Reading an antibody interface on a signal recognition particle protein

The surface this binder covers is mostly helical, with a few loop residues, and mixes nonpolar side chains with charged and polar ones. It belongs to a signal recognition particle protein from Eubacteriales, of which the sequence may be a single domain. The binder is an antibody Fv, a pair of heavy and light variable domains.

Target: MFERLGGNIQKKKLEKALEMLRNESPQELRRKLGQMDTQEILQKIDEFDPRKLNQMGISLDEIKSKVTERDFEKLVQVLGPDGAIIAQRLKSLLK

Starting binder: VH: QVQLQQSGTELMRPGASVKISCKAFGYSTEVNVMNWMKQRPGQGLDWIGYIVRGYRYKTNNRKFKGKATLTVDRSSSTAYMELSSLTSEDSAVYYCARMDVNQGSLDYWGQGTLVTVSA VL: DIVLTQSPTYLAVSLGQRATISCRASESVIFLGQIRLHWYQQKPGQPPKLLIYRASNLQSGIPARFSGSGSRTDFTLTINPVETDDVATYYCQQQRVDTSTFGSGTKLEIK

Modelled complex:
């Protein structure tokens, strides 16, 4: 029960993050994200272990179906070369 | 050890186009950000743009929009830069350089390609 | 565009002395918690070579007599002591987000 509740919270966070990425301008996104360190972002991504996601009831196939290549391209547009690193790390998690 | 090998010297006429290649060896990361620079004789370095392998993202210095077109061949780890409508002002040495994506710096450079546009 | 202003354009230093090269950015070069300012050495007929990344980090294989410092907009490359092998042109470079610029260069000579 606790693991399923955590999974629903994470799913809503992903949907909100995708909505922000898709609908906000690169300038606004850079302002919001520019305060974070690239290594902090990568650490947070690495904490999304596929085994932990499965235990929380989150399907990688479901996440895969929501995220598009255009989303990764937007991330590169917003963050430049740092965005490419982040996009590649996210892609490797979804394999 | 990373090596970037560029194509050889180009002797060109005005109005023509030229395509310069930059092939990477010993480079195995999935992310590749290849930069291009122009250097005229006795002058400084002028950044042309970069292209990201694996994503449809590239950007150019506004100065070079319409002049330089960047492409990559995913299968051969080769980046290309095409210069169009050549004039004598395009006579320069052109460098490719990869970006170390963790450091953000240009840590490996090609040997340079001399382009000479005859008057 | 971020303009990088290097000074001096020409620098003559005696062997064994200190050389100091300045790079001033027209706006901050900090993005995602990192200073995006780098230093390169270029000898005639050769491509540039990375010396210092992110303002103060010495690249592998570069002698410890090279050092960098600075923050936000004001940056310094120091060579101490200067040796004959250091005769070259030095460039600062930024790539804060997705575009890049170089300083105009500083040519170092031995007195």
């Amino acid at each position: 029960m606790f693991e399923r509740l955590g999974g629903n919270i994470q799913k809503k966070k992903l949907e909100k993050a995708l909505e922000m990425l898709r609908n906000e301008s690169p300038q606004e996104l850079r302002r919001k994200l520019g305060q974070m360190d690239t290594q902090e972002i990568l650490q947070k991504i690495d904490e999304f272990d596929p085994r932990k996601l499965n235990q929380m009831g989150i399907s990688l196939d479901e996440i895969k179906s929501k995220v598009t290549e255009r989303d990764f391209e937007k991330l590169v547009q917003v963050l430049g070369p740092d965005g490419a690193i982040i996009a590649q790390r996210l892609k490797s998690l979804l394999k | 050890q990373v090596q970037l090998q560029q194509s050889g010297t180009e002797l060109m006429r005005p109005g023509a186009s030229v395509k310069i290649s930059c092939k990477a060896f010993g480079y195995s990361t999935e992310v590749n950000v290849m930069n291009w620079m122009k250097q005229r004789p006795g002058q400084g370095l002028d950044w042309i743009g970069y292209i990201v392998r694996g994503y449809r993202y590239k950007t150019n210095n506004r100065k070079f929009k319409g002049k330089a077109t960047l492409t990559v061949d995913r299968s051969s780890s080769t980046a290309y830069m095409e210069l169009s409508s050549l004039t004598s002002e395009d006579s320069a040495v052109y460098y490719c350089a990869r970006m170390d994506v963790n450091q953000g710096s240009l840590d490996y450079w090609g040997q340079g390609t001399l382009v000479t546009v005859s008057a | 565009d971020i303009v990088l202003t290097q000074s001096p354009t020409y620098l003559a230093v005696s062997l064994g002395q200190r050389a100091t090269i300045s790079c001033r950015a027209s706006e901050s070069v900090i993005f995602l918690g990192q200073i995006r300012l780098h230093w390169y050495q270029q000898k005639p007929g050769q491509p540039p070579k990375l010396l210092i990344y992110r303002a103060s980090n010495l690249q592998s294989g570069i002698p410890a007599r090279f050092s960098g410092s600075g923050s936000r907009t004001d940056f310094t490359l120091t060579i101490n002591p200067v040796e004959t092998d250091d005769v070259a042109t030095y460039y600062c470079q930024q790539q804060r987000v997705d575009t890049s610029t170089f300083g105009s260069g500083t040519k170092l000579e031995i007195k």

Every structure and binding verdict here comes from calculation, not experiment. Binder residues carry H: for heavy or L: for light and are numbered sequentially along each chain; target residues have no prefix.

At the start, H:E30 and H:V31 meet Q88, and H:V101 meets I85. H:V33, H:Y50 and H:M99 gather around P81, while H:Y55 and H:Y57 lie beside V76. L:F31 and L:L32 cover L79, L:V97 touches R30, and salt bridges join L:R36 to D82 and L:D98 to R30. Each mutant is compared with the baseline, the best design up to that point.

Q: What happens when the first light-chain loop takes L:F31V, L:L32T and L:Q34R?

A: Predicted binding is about unchanged, so the baseline stays. Valine gives up the phenylalanine's contacts with R30, G34 and L79. Threonine hydrogen-bonds to D82, replacing the leucine's packing on L79 and D82 and its backbone bond to G34. Arginine reaches D37, where glutamine only grazed T38. Gains and losses may cancel.

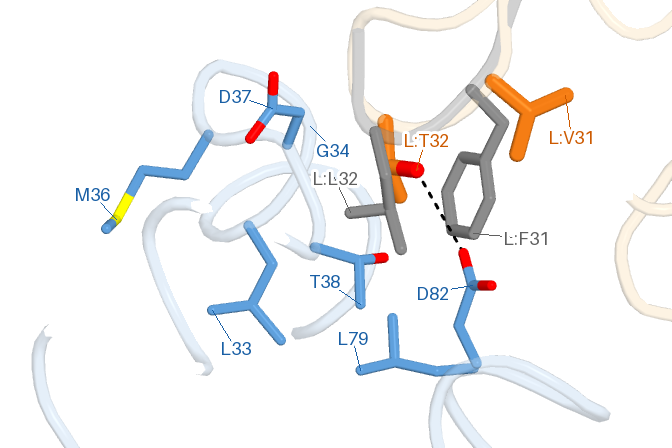
L:L32T and L:F31V near G34, L79 and D82, with old side chains gray, new ones orange and target residues blue. The close-ups each come from a single predicted structure, whose polar contacts are dashed; the text follows the consensus of the predictions, so the two can differ.

Q: How does the combination of H:E30Y, H:V31S and L:R36N fare?

A: The calculation disfavors it and finds no reliable pose. Previously H:E30 hydrogen-bonded to Q88, H:V31 lay against it, and L:R36 paired with D82. Neutral asparagine cannot form that salt bridge, a plausible cost, though any of the substitutions could be responsible.

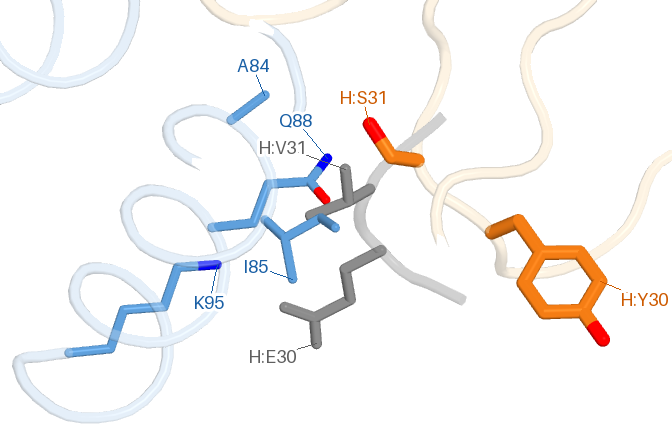
H:V31S and H:E30Y beside A84, I85 and Q88.

Q: What does L:D98N do in the third light-chain loop?

A: It is predicted to boost binding and becomes the baseline. The aspartate's salt bridge with R30 gives way to a hydrogen bond with the backbone of Q77. Asparagine is similar in size but can donate hydrogen bonds, which may suit this spot better than a charge does.

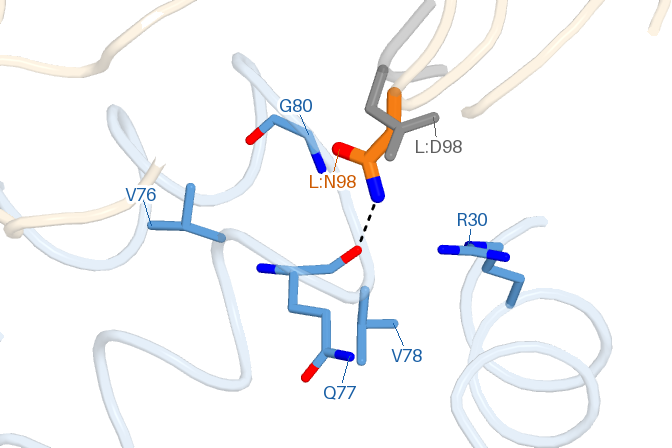
L:D98N among R30, V76, Q77 and V78.

Q: Suppose H:G54Y and H:Y55F arrive together with L:F31I?

A: Predicted binding falls sharply, and no dependable pose emerges. In the second heavy-chain loop, H:G54 only skimmed E69 and K91, while H:Y55 lay against F72, V76, A84, A87 and K91 and hydrogen-bonded to Q88. L:F31 covered R30, G34 and L79. A ring in place of glycine could crowd the site or strain the loop, but this mutant cannot separate the causes.

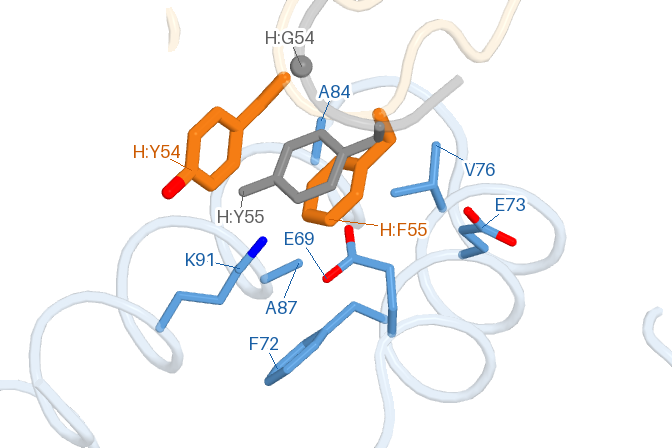
H:Y55F and H:G54Y near E69, F72, V76 and K91.

Q: What about H:G54T, H:M99D and L:L32Y?

A: This mutant is strongly disfavored by the calculation, which cannot place it with confidence. The glycine is again replaced, and aspartate brings a charge where methionine touched nonpolar P81. Tyrosine adds bulk where the baseline's leucine fits against D37, L79 and D82 and makes a backbone bond to T38. Each is a possible culprit.

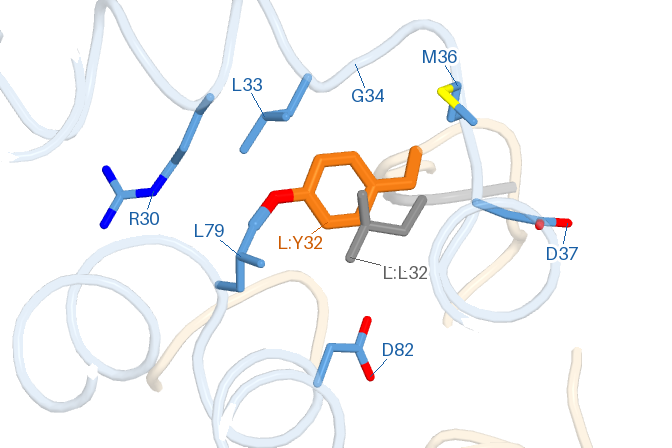
L:L32Y with G34, D37, L79 and D82.

Q: Does H:V101L, in the third heavy-chain loop, make a difference?

A: The calculation is essentially indifferent, and the baseline is kept. Leucine rests against I85 as valine does, so the extra carbon seems to be accommodated without finding a new partner.

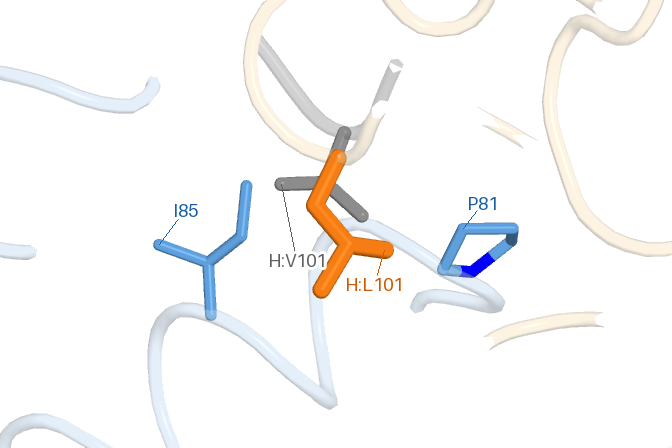
H:V101L next to P81 and I85.

Q: What follows from L:L32P alone?

A: It is predicted to diminish binding. Proline touches T38 but loses the leucine's packing with D37, L79 and D82, along with the backbone bond to T38. Its missing amide hydrogen and constrained backbone may both contribute. Across the interface, H:Y55 also loses its bond to the Q88 backbone.

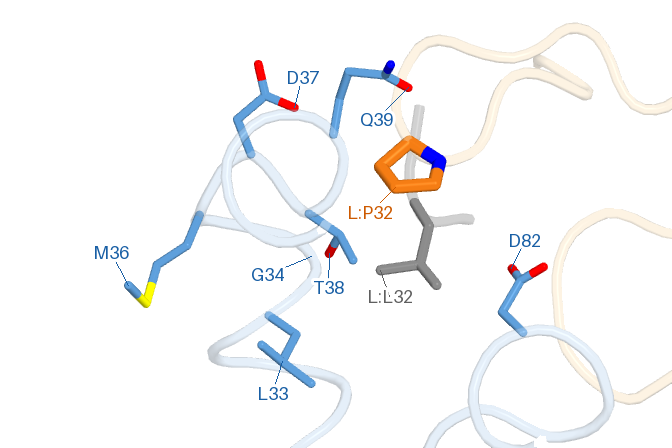
L:L32P near D37, T38 and D82.

Q: How do H:Y50E, L:F31L, L:L32N and L:V97L perform together?

A: The calculation heavily disfavors them and yields no trustworthy pose. Glutamate puts a charge where a ring met P81. The other substitutions all alter residues touching L79, two of which, L:F31 and L:V97, also touched R30. Disturbing both patches may be too much, but no single substitution can be blamed.

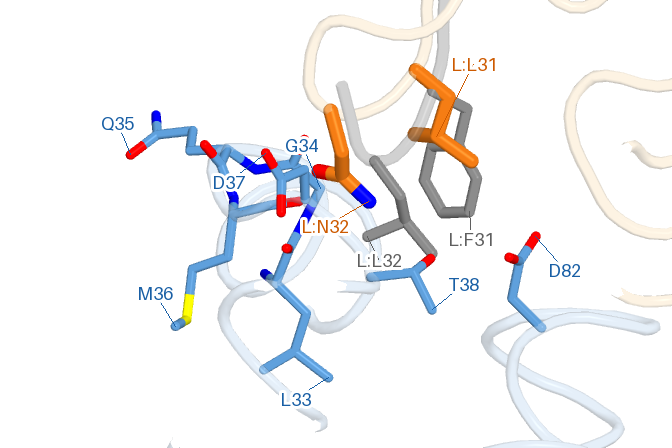
L:L32N and L:F31L, laid onto the earlier design's pose, near G34, D37, T38 and D82.

Q: And L:F31Y with L:V97W and L:N98S?

A: Binding is predicted to diminish, and the pose is uncertain. Tyrosine and tryptophan enlarge both residues that lay against R30 and L79, while serine shortens the one bonded to the Q77 backbone. Crowding and a lost hydrogen bond are both reasonable guesses.

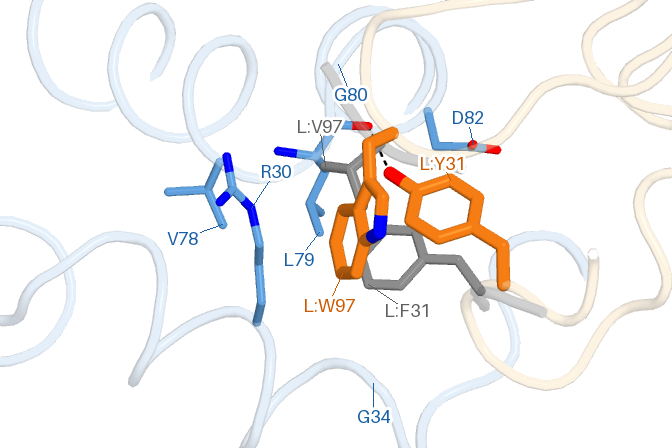
L:V97W and L:F31Y around R30, V78 and L79.

Q: What is the effect of L:N98W by itself?

A: It is predicted to diminish binding greatly, leaving no credible pose. This time the loss belongs to one position. The large indole probably cannot fit where the compact asparagine amide bonds to the Q77 backbone.

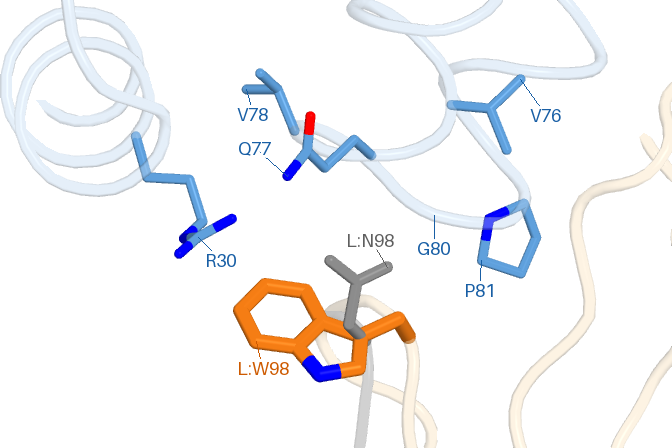
L:N98W beside R30, Q77 and P81.

Q: What if H:Y55F is made alone?

A: The calculation favors it, and it is carried into the baseline. Phenylalanine keeps F72, A87 and K91 and rests against Q88, although the hydrogen bonds to Q88 and the contacts with V76 and A84 drop away. This largely nonpolar patch may prefer a ring with no hydroxyl to bury. The earlier loss with H:G54Y and L:F31I therefore probably involved one or both of those companions.

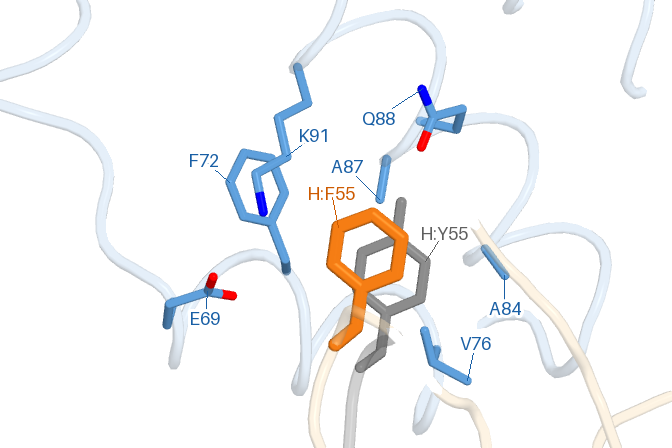
H:Y55F among F72, A87, Q88 and K91.

Q: Where do H:Y50S, H:R56A and H:V101S lead?

A: The mutant is disfavored by the calculation. H:S50 no longer holds P81 as the tyrosine did. H:A56, like the arginine, only brushes E73, and H:S101 still touches I85. H:F55 regains V76, but the smaller side chains probably bury less surface overall, with the lost P81 contact the most visible cost.

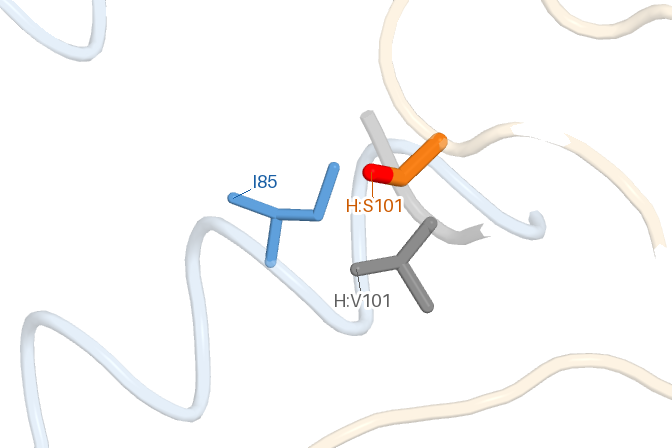
H:V101S beside I85.

Q: What comes of combining H:V31L, H:V101L and L:L32M?

A: Together they are predicted to boost binding, giving a new baseline. H:L31 adds A84 and I85 to the valine's Q88 contact, and H:L101 stays on I85. L:M32 keeps L79 and the backbone bond to T38, adds one to G34, and trades packing with D37 and D82 for G34, M36 and T38. Meanwhile H:F55 gains V76 and loses K91.

Longer nonpolar side chains seem to fill this surface better. H:V101L was neutral alone, which points toward the other two without distinguishing them.

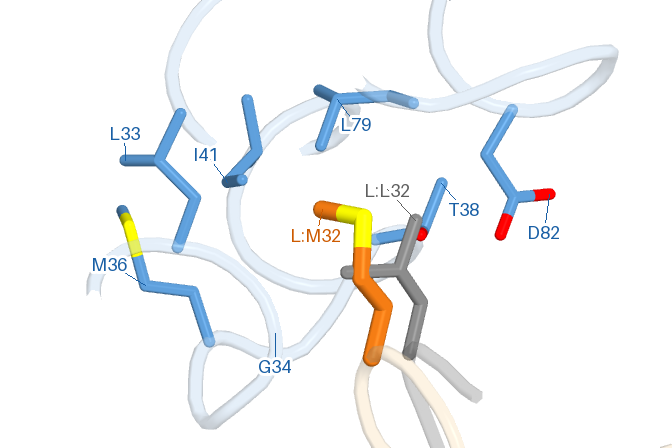
L:L32M against G34, M36, T38 and L79.

Q: How does the design respond to H:D100N, H:Q103K, L:R36K and L:V97A?

A: This set is favored by the calculation, and all of it joins the baseline. Neither heavy-chain position holds a lasting target contact before or after. Lysine preserves the salt bridge with D82. Alanine only skims R30 and the stretch from V78 to P81, where valine pressed against R30 and L79.

Nearby, L:M32 gains D82, L:G33 forms a backbone bond with M36, and L:Q95 reaches P81. Smaller side chains may let the light chain settle closer, though the credit cannot be divided.

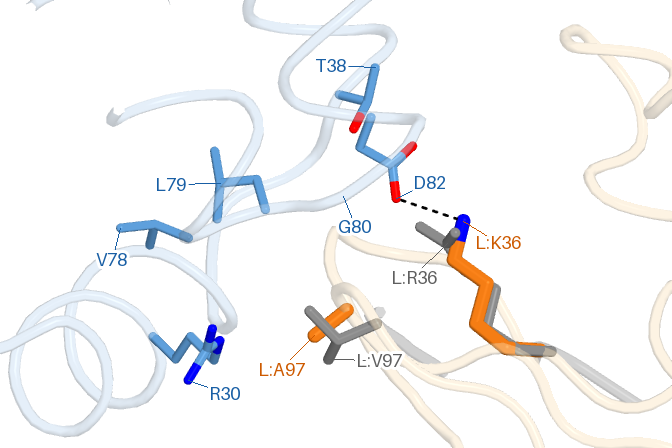
L:V97A and L:R36K near R30, L79 and D82.

Q: What is the verdict on H:V52L, H:Y57D and L:F31M?

A: A large drop in binding is predicted. H:L52 now meets A84, which valine only grazed, but aspartate loses the tyrosine's hold on V76 and Q77. L:M31 touches R30 instead of G34 and L79.

Elsewhere H:L101 gains P81 and L:N98 packs against Q77, but H:L31 loses A84, L:M32 loses its G34 packing, and the L:G33 bond to M36 breaks. Since replacing L:F31 was tolerated in the first mutant, H:Y57D is a natural suspect, though an unproven one.

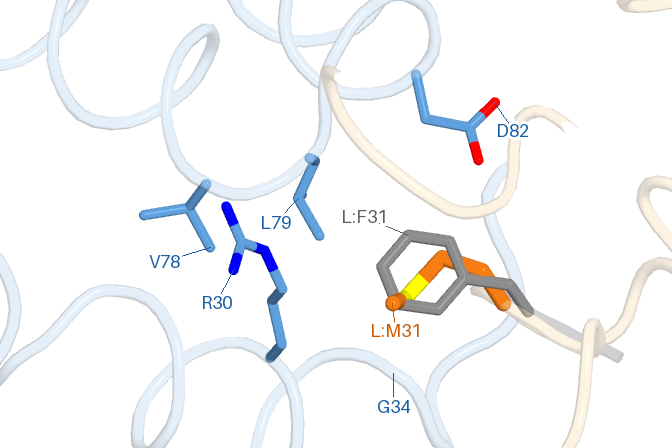
L:F31M near R30, G34 and L79.

Q: What does L:A97Q bring?

A: The calculation disfavors it. Glutamine leans on R30, where alanine lightly touched R30 and V78 through P81. That firmer contact does not explain the loss, but a longer side chain may keep the loop from sitting close. This would fit the setbacks of the mutants containing leucine or tryptophan here.

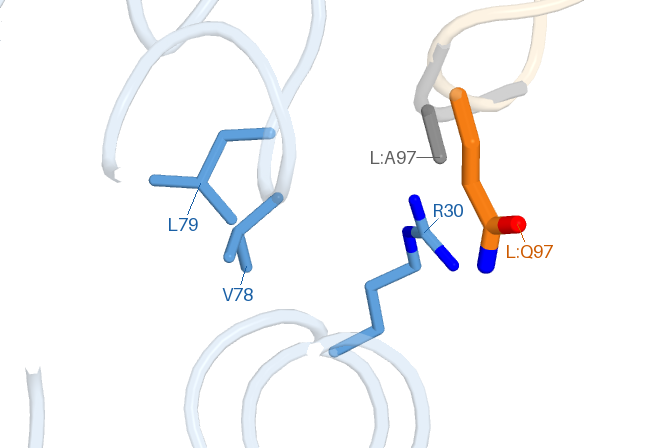
L:A97Q with R30, V78 and L79.

Q: How does H:M99L compare?

A: Predicted binding stays about level, and methionine is retained. Both side chains lie against P81, suggesting that either medium-sized nonpolar residue can serve.

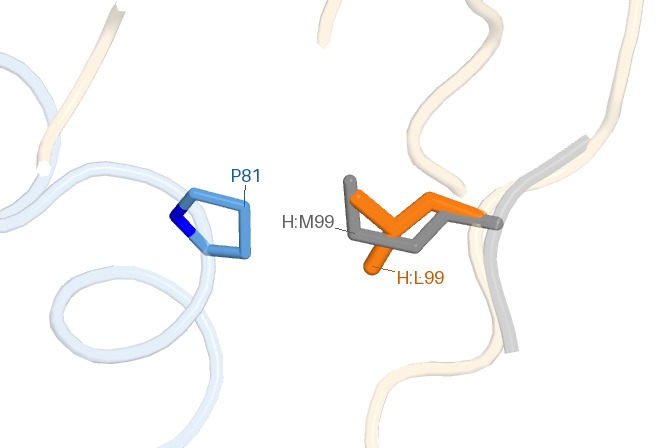
H:M99L beside P81.

The best design overall carries H:V31L, H:Y55F, H:D100N, H:V101L, H:Q103K, L:L32M, L:R36K, L:V97A and L:D98N. The calculation favors it by a wide margin over the start and models its interface with confidence.

Final binder: VH: QVQLQQSGTELMRPGASVKISCKAFGYSTELNVMNWMKQRPGQGLDWIGYIVRGFRYKTNNRKFKGKATLTVDRSSSTAYMELSSLTSEDSAVYYCARMNLNKGSLDYWGQGTLVTVSA VL: DIVLTQSPTYLAVSLGQRATISCRASESVIFMGQIKLHWYQQKPGQPPKLLIYRASNLQSGIPARFSGSGSRTDFTLTINPVETDDVATYYCQQQRANTSTFGSGTKLEIK

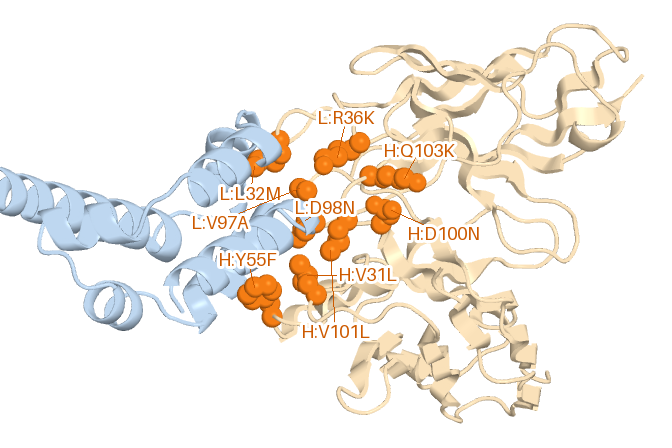
The whole final complex, with the target pale blue, the binder pale orange and side chains that differ from the start as orange spheres.

On the heavy chain, the predictions favor nonpolar cover for the target's helices. The clearest case is phenylalanine at H:55, finally against F72, V76, A84, A87 and Q88. The favored design also has leucine at H:31 for A84 and Q88, and tyrosines at H:50 for P81 and H:57 for V76 and Q77. Methionine or leucine serves at H:99 for P81, and valine or leucine at H:101 for I85.

On the light chain, they favor asparagine at L:98, which ends up bonded to both R30 and the Q77 backbone, and a small residue at L:97. With less certainty, they favor phenylalanine at L:31 and methionine at L:32 over L79, backbone bonds from that loop to G34, M36 and T38, and a positive charge at L:36 facing D82.

The predictions argue most directly against proline at L:32, tryptophan at L:98 and glutamine at L:97. Replacing H:G54, or putting acidic residues at H:50, H:57 or H:99, also looks risky, although those substitutions appear only in combinations.